User: The target is an acyl carrier protein from Spirotrichea: MRTFYYPDQHHHHLNQEPHVLAKRIIKVCGDRLRHIDPNRWDGVPVTFKTHWNDENDAMDIKTCVLIHDAVENEFNIEIDDRKHLLQSVQDVFHYVMSMHAAV
The starting nanobody, numbered sequentially along its chain, is: QVQLVETGGGLVQPGGSLRLSCAASGFTFSDRLMGWARQVPGKGLEWVSYIGLDGRTNYQDSVKGRFTISRDNAKSTVYLQMNSLKPEDTAVYYCATLGTSDNEDSDDLSWGQGTQVTVSS

Predicted structure:
Amino acid sequence: MRTFYYPDQHHHHLNQEPHVLAKRIIKVCGDRLRHIDPNRWDGVPVTFKTHWNDENDAMDIKTCVLIHDAVENEFNIEIDDRKHLLQSVQDVFHYVMSMHAAV
Amino acid sequence: QVQLVETGGGLVQPGGSLRLSCAASGFTFSDRLMGWARQVPGKGLEWVSYIGLDGRTNYQDSVKGRFTISRDNAKSTVYLQMNSLKPEDTAVYYCATLGTSDNEDSDDLSWGQGTQVTVSS
Repeated sequence: MRTFYYPDQHHHHLNQEPHVLAKRIIKVCGDRLRHIDPNRWDGVPVTFKTHWNDENDAMDIKTCVLIHDAVENEFNIEIDDRKHLLQSVQDVFHYVMSMHAAV
Repeated sequence: QVQLVETGGGLVQPGGSLRLSCAASGFTFSDRLMGWARQVPGKGLEWVSYIGLDGRTNYQDSVKGRFTISRDNAKSTVYLQMNSLKPEDTAVYYCATLGTSDNEDSDDLSWGQGTQVTVSS
């Protein structure tokens, strides 16, 4: 197994390789989706294609906000719900990776 | 079985350009996040760039503005255009793909064999 490093050592919990962060994000999102609506999400694989705001209704928006909370807790970051509405695994991945670059 | 084959490496002078290609097979290419990593002599592997399913990209700070990652889903191929090459870019470059699902317990990260890039006068 190859070992990764970053030249800039000022990053702690976000200083992980993209593949490790991707797996963490998929798990965090999947676990929260199954908690919010197990009838919809139990037994359904969560992948980079997964999204949760199909109808843009109150329940879908609430789901986005609850995903923000799970991501904030997992990565110790802040997501301003007024400025961001992360609607997919890809949205979450790119947001978390952008926080990596900002640190 | 996942296979990734990198090509396009070589010897180039500082300031020169190279385009790396990675031909992929054994998985649904359009469903995967793809990326490039490199191993500088005497050091560990470092992330260089990645590209998402929807084309969004990210780059290590030291290559921003010089390197461009792209993908062609019809050809199952990812590219790395490397411009304004520097001696510190000398490395073996690896193509990589990431896992597809939280229902799988195995690490689905796969690497190619790599292609050598040497930037020297």

Reply: All structures and outcomes here come from computational prediction, not from an assay.

User: Assess whether L98F/D102N in the binder damages predicted binding.

Reply: It doesn't; predicted binding improves. In CDR3, F98 keeps leucine's contacts with target P18 and H19 and also reaches A22 and F93. N102 still rests on target I26 but gives up aspartate's salt bridge to R34 and hydrogen bonds to V46. The ring's broader packing may outweigh those losses, though the pair doesn't separate the effects. This variant becomes the parent sequence.

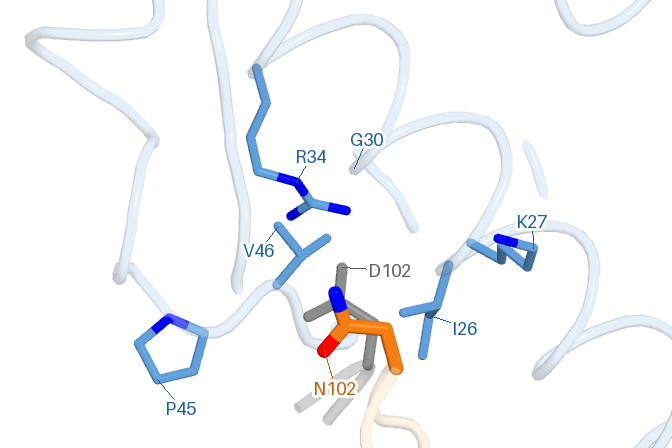
D102N is shown near target I26, R34 and V46, with the old side chain gray, the new one orange and target residues blue. Dashes in these pictures mark polar contacts in a single prediction; the text counts only contacts that most of the models share.

User: How does L33V/R56S affect the thermodynamic favourability of binding?

Reply: It is predicted to drop sharply, and no reliable complex emerges. In the parent sequence, L33 in CDR1 lies against target F48 and F93, while R56 in CDR2 pairs with target D91 and leans on H94. Shortening both side chains probably weakens these contacts.

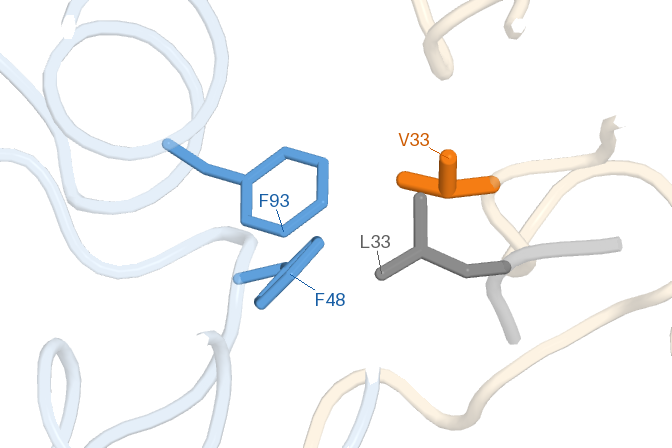
L33V is shown with target F48 and F93.

User: Compare L53W/E104D with the parent sequence: which is expected to bind more tightly?

Reply: The parent sequence, by far; the variant cannot be placed with confidence. L53 in CDR2 sits against target F48, where tryptophan may be too bulky. E104 in CDR3 bonds to target K23 through its backbone, so the effect of shortening its side chain is less obvious.

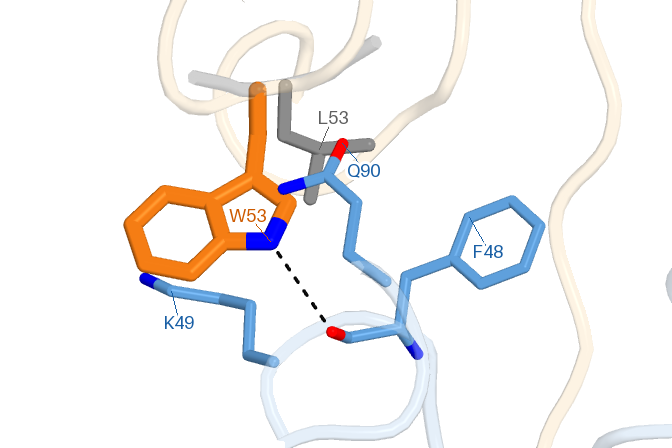
L53W is shown with target F48, K49 and Q90.

User: True or false: Y50E/T100D would outperform the parent sequence.

Reply: False; it is predicted to bind far worse, with no dependable pose. Y50 in CDR2 covers target P18, F93 and M97, whereas T100 in CDR3 only grazes target T47. Trading an aromatic ring for a charge on that nonpolar patch is the likelier cause.

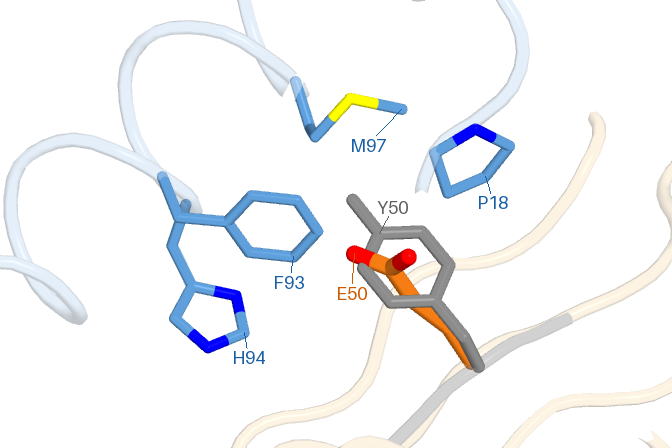
Y50E is overlaid on the parent pose beside target P18, F93, H94 and M97.

User: State how D54S/S101A alters the interaction with the target.

Reply: The modelled interaction is greatly diminished, and its geometry is uncertain. D54 in CDR2 normally rests on target Q90 and bonds to it through the backbone. S101 in CDR3 merely brushes target K23, I26 and V46. Aspartate may help shape its loop, but either substitution could be responsible.

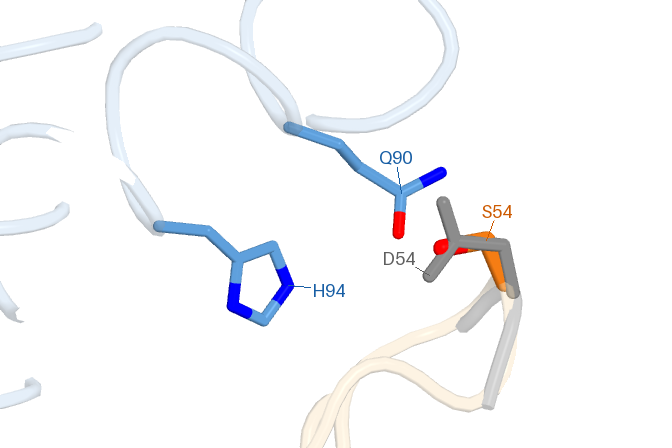
D54S is overlaid on the parent pose beside target Q90 and H94.

User: With D31G/D54S, is binding tightened or loosened?

Reply: Much loosened, by the look of the prediction, which settles on no clear arrangement. Glycine cannot make the salt bridge from D31 in CDR1 to target K49. D54S also recurs, adding suspicion without isolating its effect.

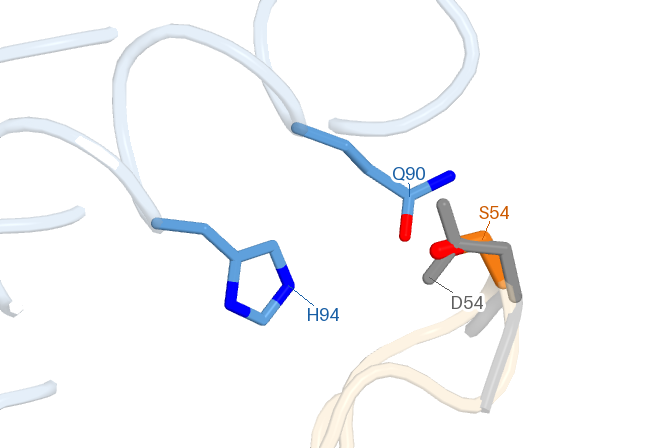
D54S is superimposed on the parent pose near target Q90 and H94.

User: Assess whether D31P/N58H damages binding.

Reply: It does; predicted binding suffers badly, leaving no trustworthy pose. The charge that pairs with target K49 is again removed, and proline may distort CDR1. N58 in CDR2 hardly meets target M97, although a larger histidine could crowd that spot.

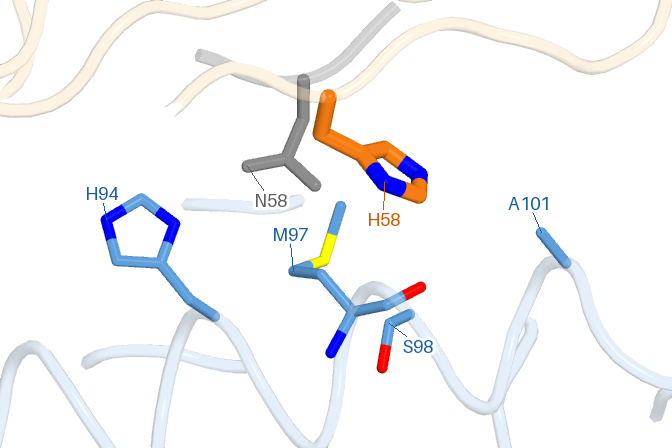
N58H is shown with target H94, M97, S98 and A101.

User: How does L33I/T100I affect the favourability of binding?

Reply: It is essentially unaffected in the prediction. I33 contacts target F48 and F93 as leucine does, consistent with their similar size and nonpolar character. Binder position 100 trades a glancing contact with target T47 for one with I26, and the backbone of binder D105 gains a hydrogen bond to target K23. The parent sequence stays.

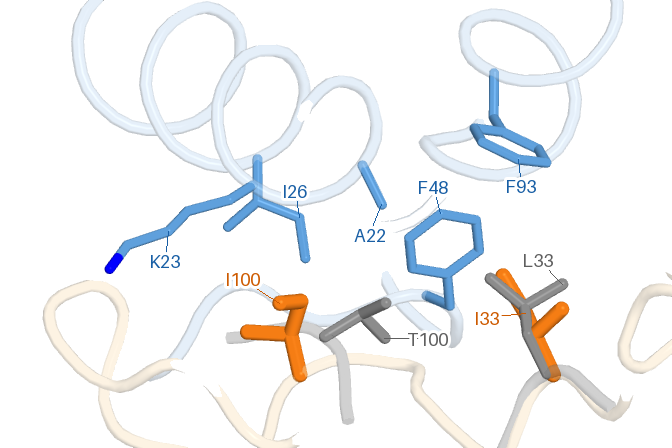
L33I/T100I is shown with target A22, K23, I26, F48 and F93.

User: Which is expected to bind more tightly, R56E/N102E or the parent sequence?

Reply: Neither; they look equivalent. Unlike asparagine, E102 forms a salt bridge with target R34 and hydrogen bonds with V46. Meanwhile, E56 replaces arginine's attraction to target D91 with a nearby like charge. A gain and a loss plausibly cancel, and the variant is not carried forward.

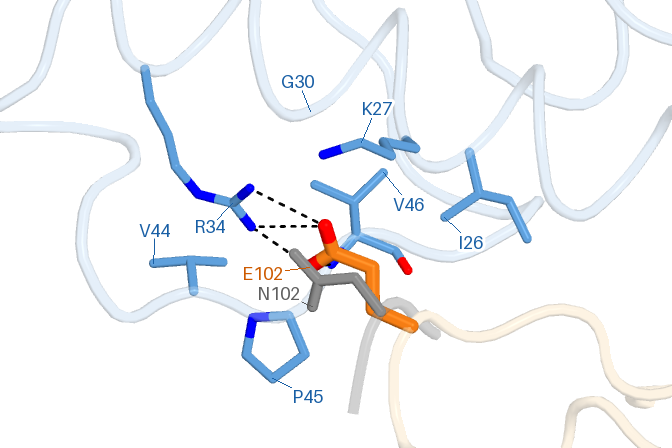
N102E is shown with target I26, R34, P45 and V46.

User: True or false: L33I/D54E would outperform the parent sequence.

Reply: False; computed binding is far poorer, with no convincing placement. Since L33I is tolerated alongside T100I, suspicion falls on D54E. Glutamate keeps the charge but adds length, suggesting that aspartate's fit beside target Q90 matters.

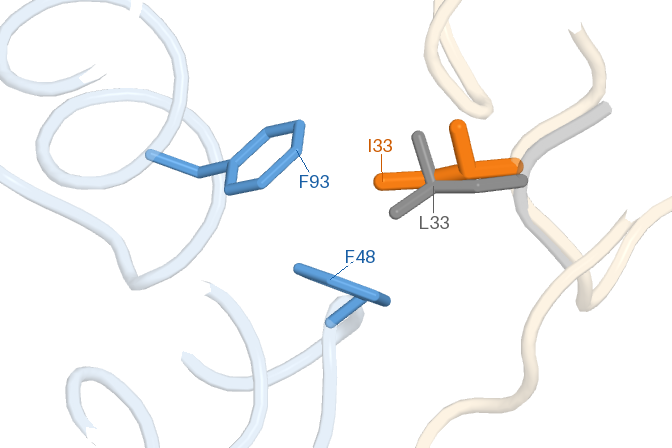
L33I is shown with target F48 and F93.

User: State how L33D alters the interaction.

Reply: The predicted interaction is severely diminished, and no well-defined complex remains. Leucine offers target F48 and F93 a nonpolar surface. Aspartate would probably have to shed water beside those rings without a compensating charge.

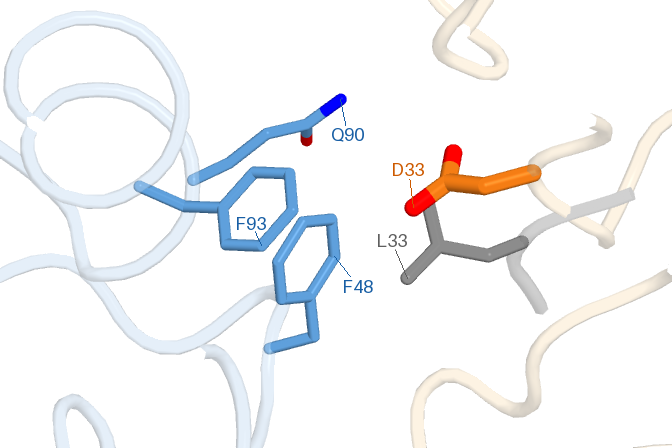
L33D is shown with target F48, Q90 and F93.

User: With F98L, is binding tightened or loosened?

Reply: Loosened, according to the prediction. Leucine keeps target H19 but loses phenylalanine's contacts with P18, A22 and F93. This reversal isolates the benefit of F98, whose larger ring apparently fills the space between the target helices better.

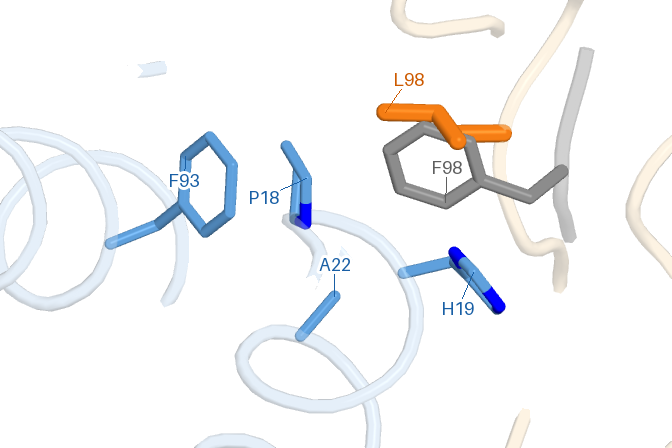
F98L is shown with target P18, H19, A22 and F93.

User: Assess whether G52D/F98S damages binding.

Reply: It does; predicted binding suffers greatly, and the binder's position is unresolved. Serine is too small to reproduce the packing of F98. In CDR2, G52 only skims target Q90 and H94, and aspartate adds bulk and charge there, so both changes may hurt.

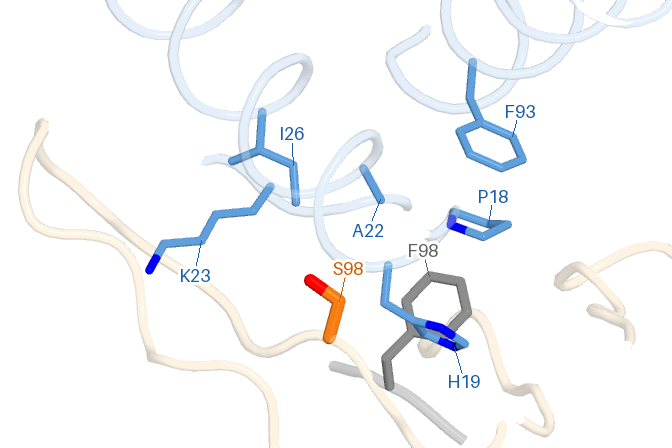
F98S is shown with target P18, H19, A22 and F93.

User: How does N102E alone affect the favourability of binding?

Reply: It goes up in the prediction. Asparagine only rests on target I26, while glutamate adds the R34 salt bridge, plus packing and hydrogen bonds with V46. Nearby, binder T100 pairs backbone to backbone with target F48, and binder S101 meets target T47, although some packing by binder L33, W47 and Y50 is lost. The gain implies that R56E is a liability in the earlier pairing. This variant becomes the parent sequence.

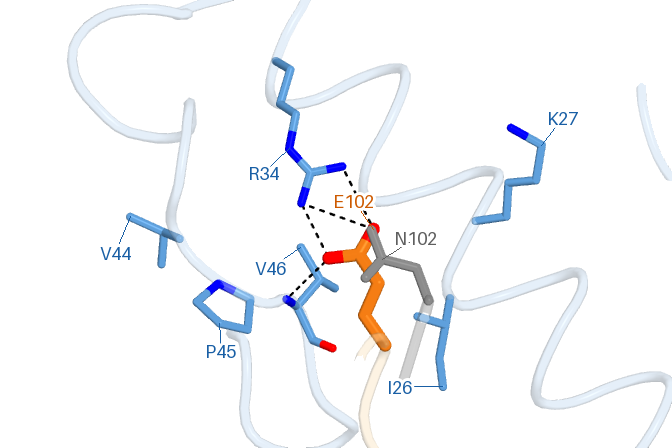
N102E is shown with target I26, R34, V44 and V46.

User: Compare N58A with the parent sequence: which is expected to bind more tightly?

Reply: Neither; they look about equal. N58 makes only marginal contact with target M97 and S98, and alanine makes no consistent contact, so there seems little to lose. The parent sequence keeps N58.

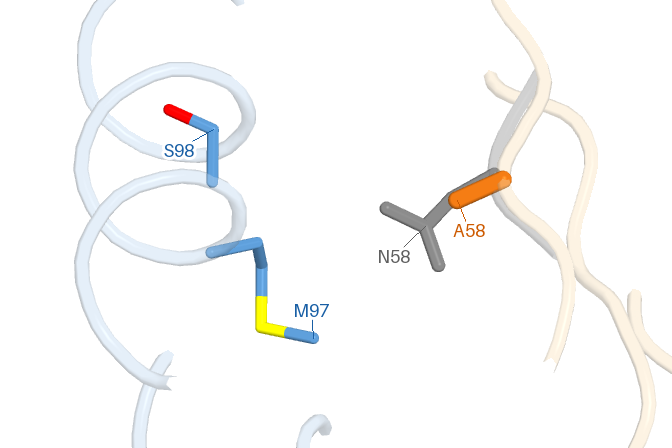
N58A is shown with target M97 and S98.

User: True or false: G52I/L109V would outperform the parent sequence.

Reply: True; it is predicted to bind better. Where glycine scarcely reaches target H94, I52 lies against target F93, which binder F98 no longer contacts. In CDR3, V109 keeps target H19 but loses F4, and the backbone of binder D54 regains its hydrogen bond to target Q90. The added nonpolar packing may explain the gain, but neither substitution is tested alone. Both enter the parent sequence.

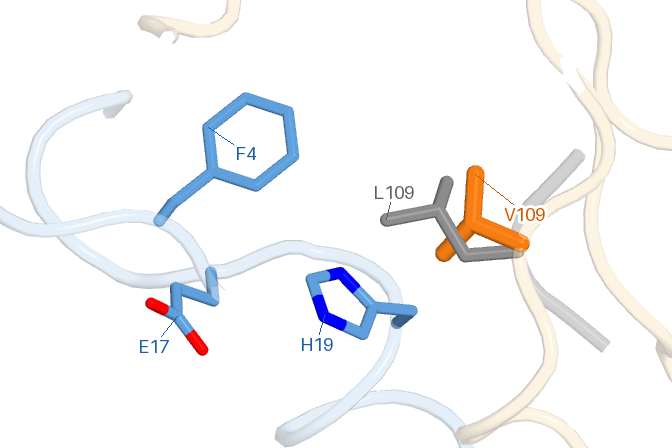
L109V is shown with target F4, E17 and H19.

User: State how Y59L/T100E alters the interaction.

Reply: The computed interaction is strongly diminished. Position 59 in CDR2 has no lasting target contact before or after, and E100 retains threonine's packing and backbone bond with target F48. Binder S101 loses target T47, while binder D31 gains packing against target K49. These small shifts don't explain so large a drop.

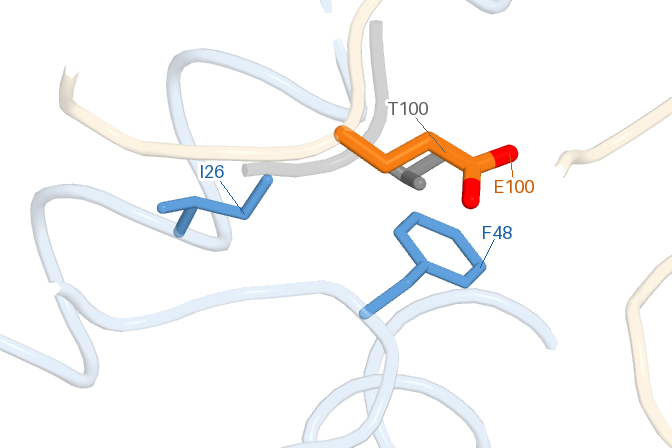
T100E is shown with target I26 and F48.

User: With Y50H/E102R, is binding tightened or loosened?

Reply: Greatly loosened in the prediction, with no credible bound arrangement. Arginine puts a positive charge where E102 pairs with target R34, and histidine offers less nonpolar surface than tyrosine to target P18, F93 and M97. Either could account for the loss.

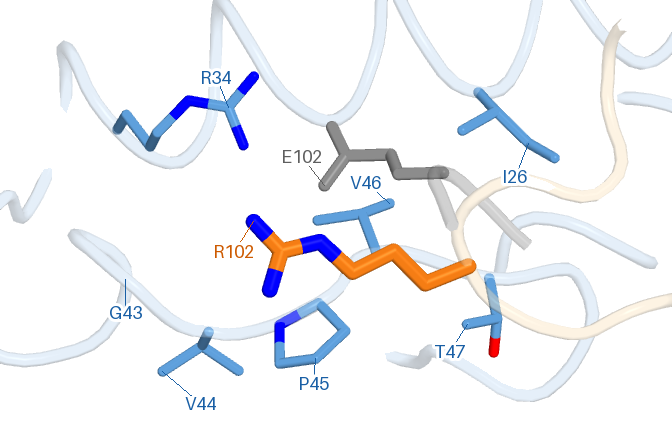
E102R is shown with target I26, R34, V46 and T47.

User: Which design is best overall, and what does this target want from a binder?

Reply: The best carries G52I/L98F/D102E/L109V and has a confidently modelled interface, with predicted binding far better than at the start: QVQLVETGGGLVQPGGSLRLSCAASGFTFSDRLMGWARQVPGKGLEWVSYIILDGRTNYQDSVKGRFTISRDNAKSTVYLQMNSLKPEDTAVYYCATFGTSENEDSDDVSWGQGTQVTVSS

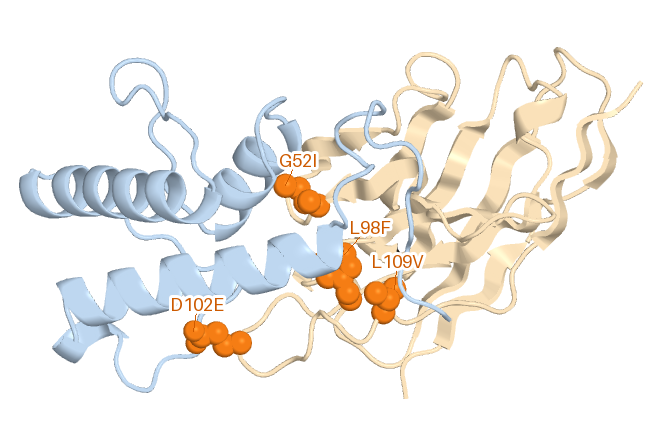
The whole final complex is shown with the target pale blue, the binder pale orange and side chains that differ from the start as orange spheres.

The predictions favor nonpolar packing on the target's helices. Binder F98 supplies an aromatic ring for target P18, H19 and A22, and binder Y50 another for target P18, F93 and M97. The binder's aliphatic L33 and I52 meet target F93, while its L53 covers target F48. Framework L45, W47 and W111 contact target F4 but are never varied.

Around that core, they favor complementary charges: binder E102 for target R34, binder R56 for target D91 and, less certainly, binder D31 for target K49. Binder D54 is best kept beside target Q90, since every variant replacing it fares far worse, though always with a second substitution. Binder position 58 tolerates alanine.

They argue against aspartate at binder position 33, a smaller side chain at 98 and, on evidence from paired substitutions, reversed charges at 56 or 102, glutamate or histidine at 50, and tryptophan at 53.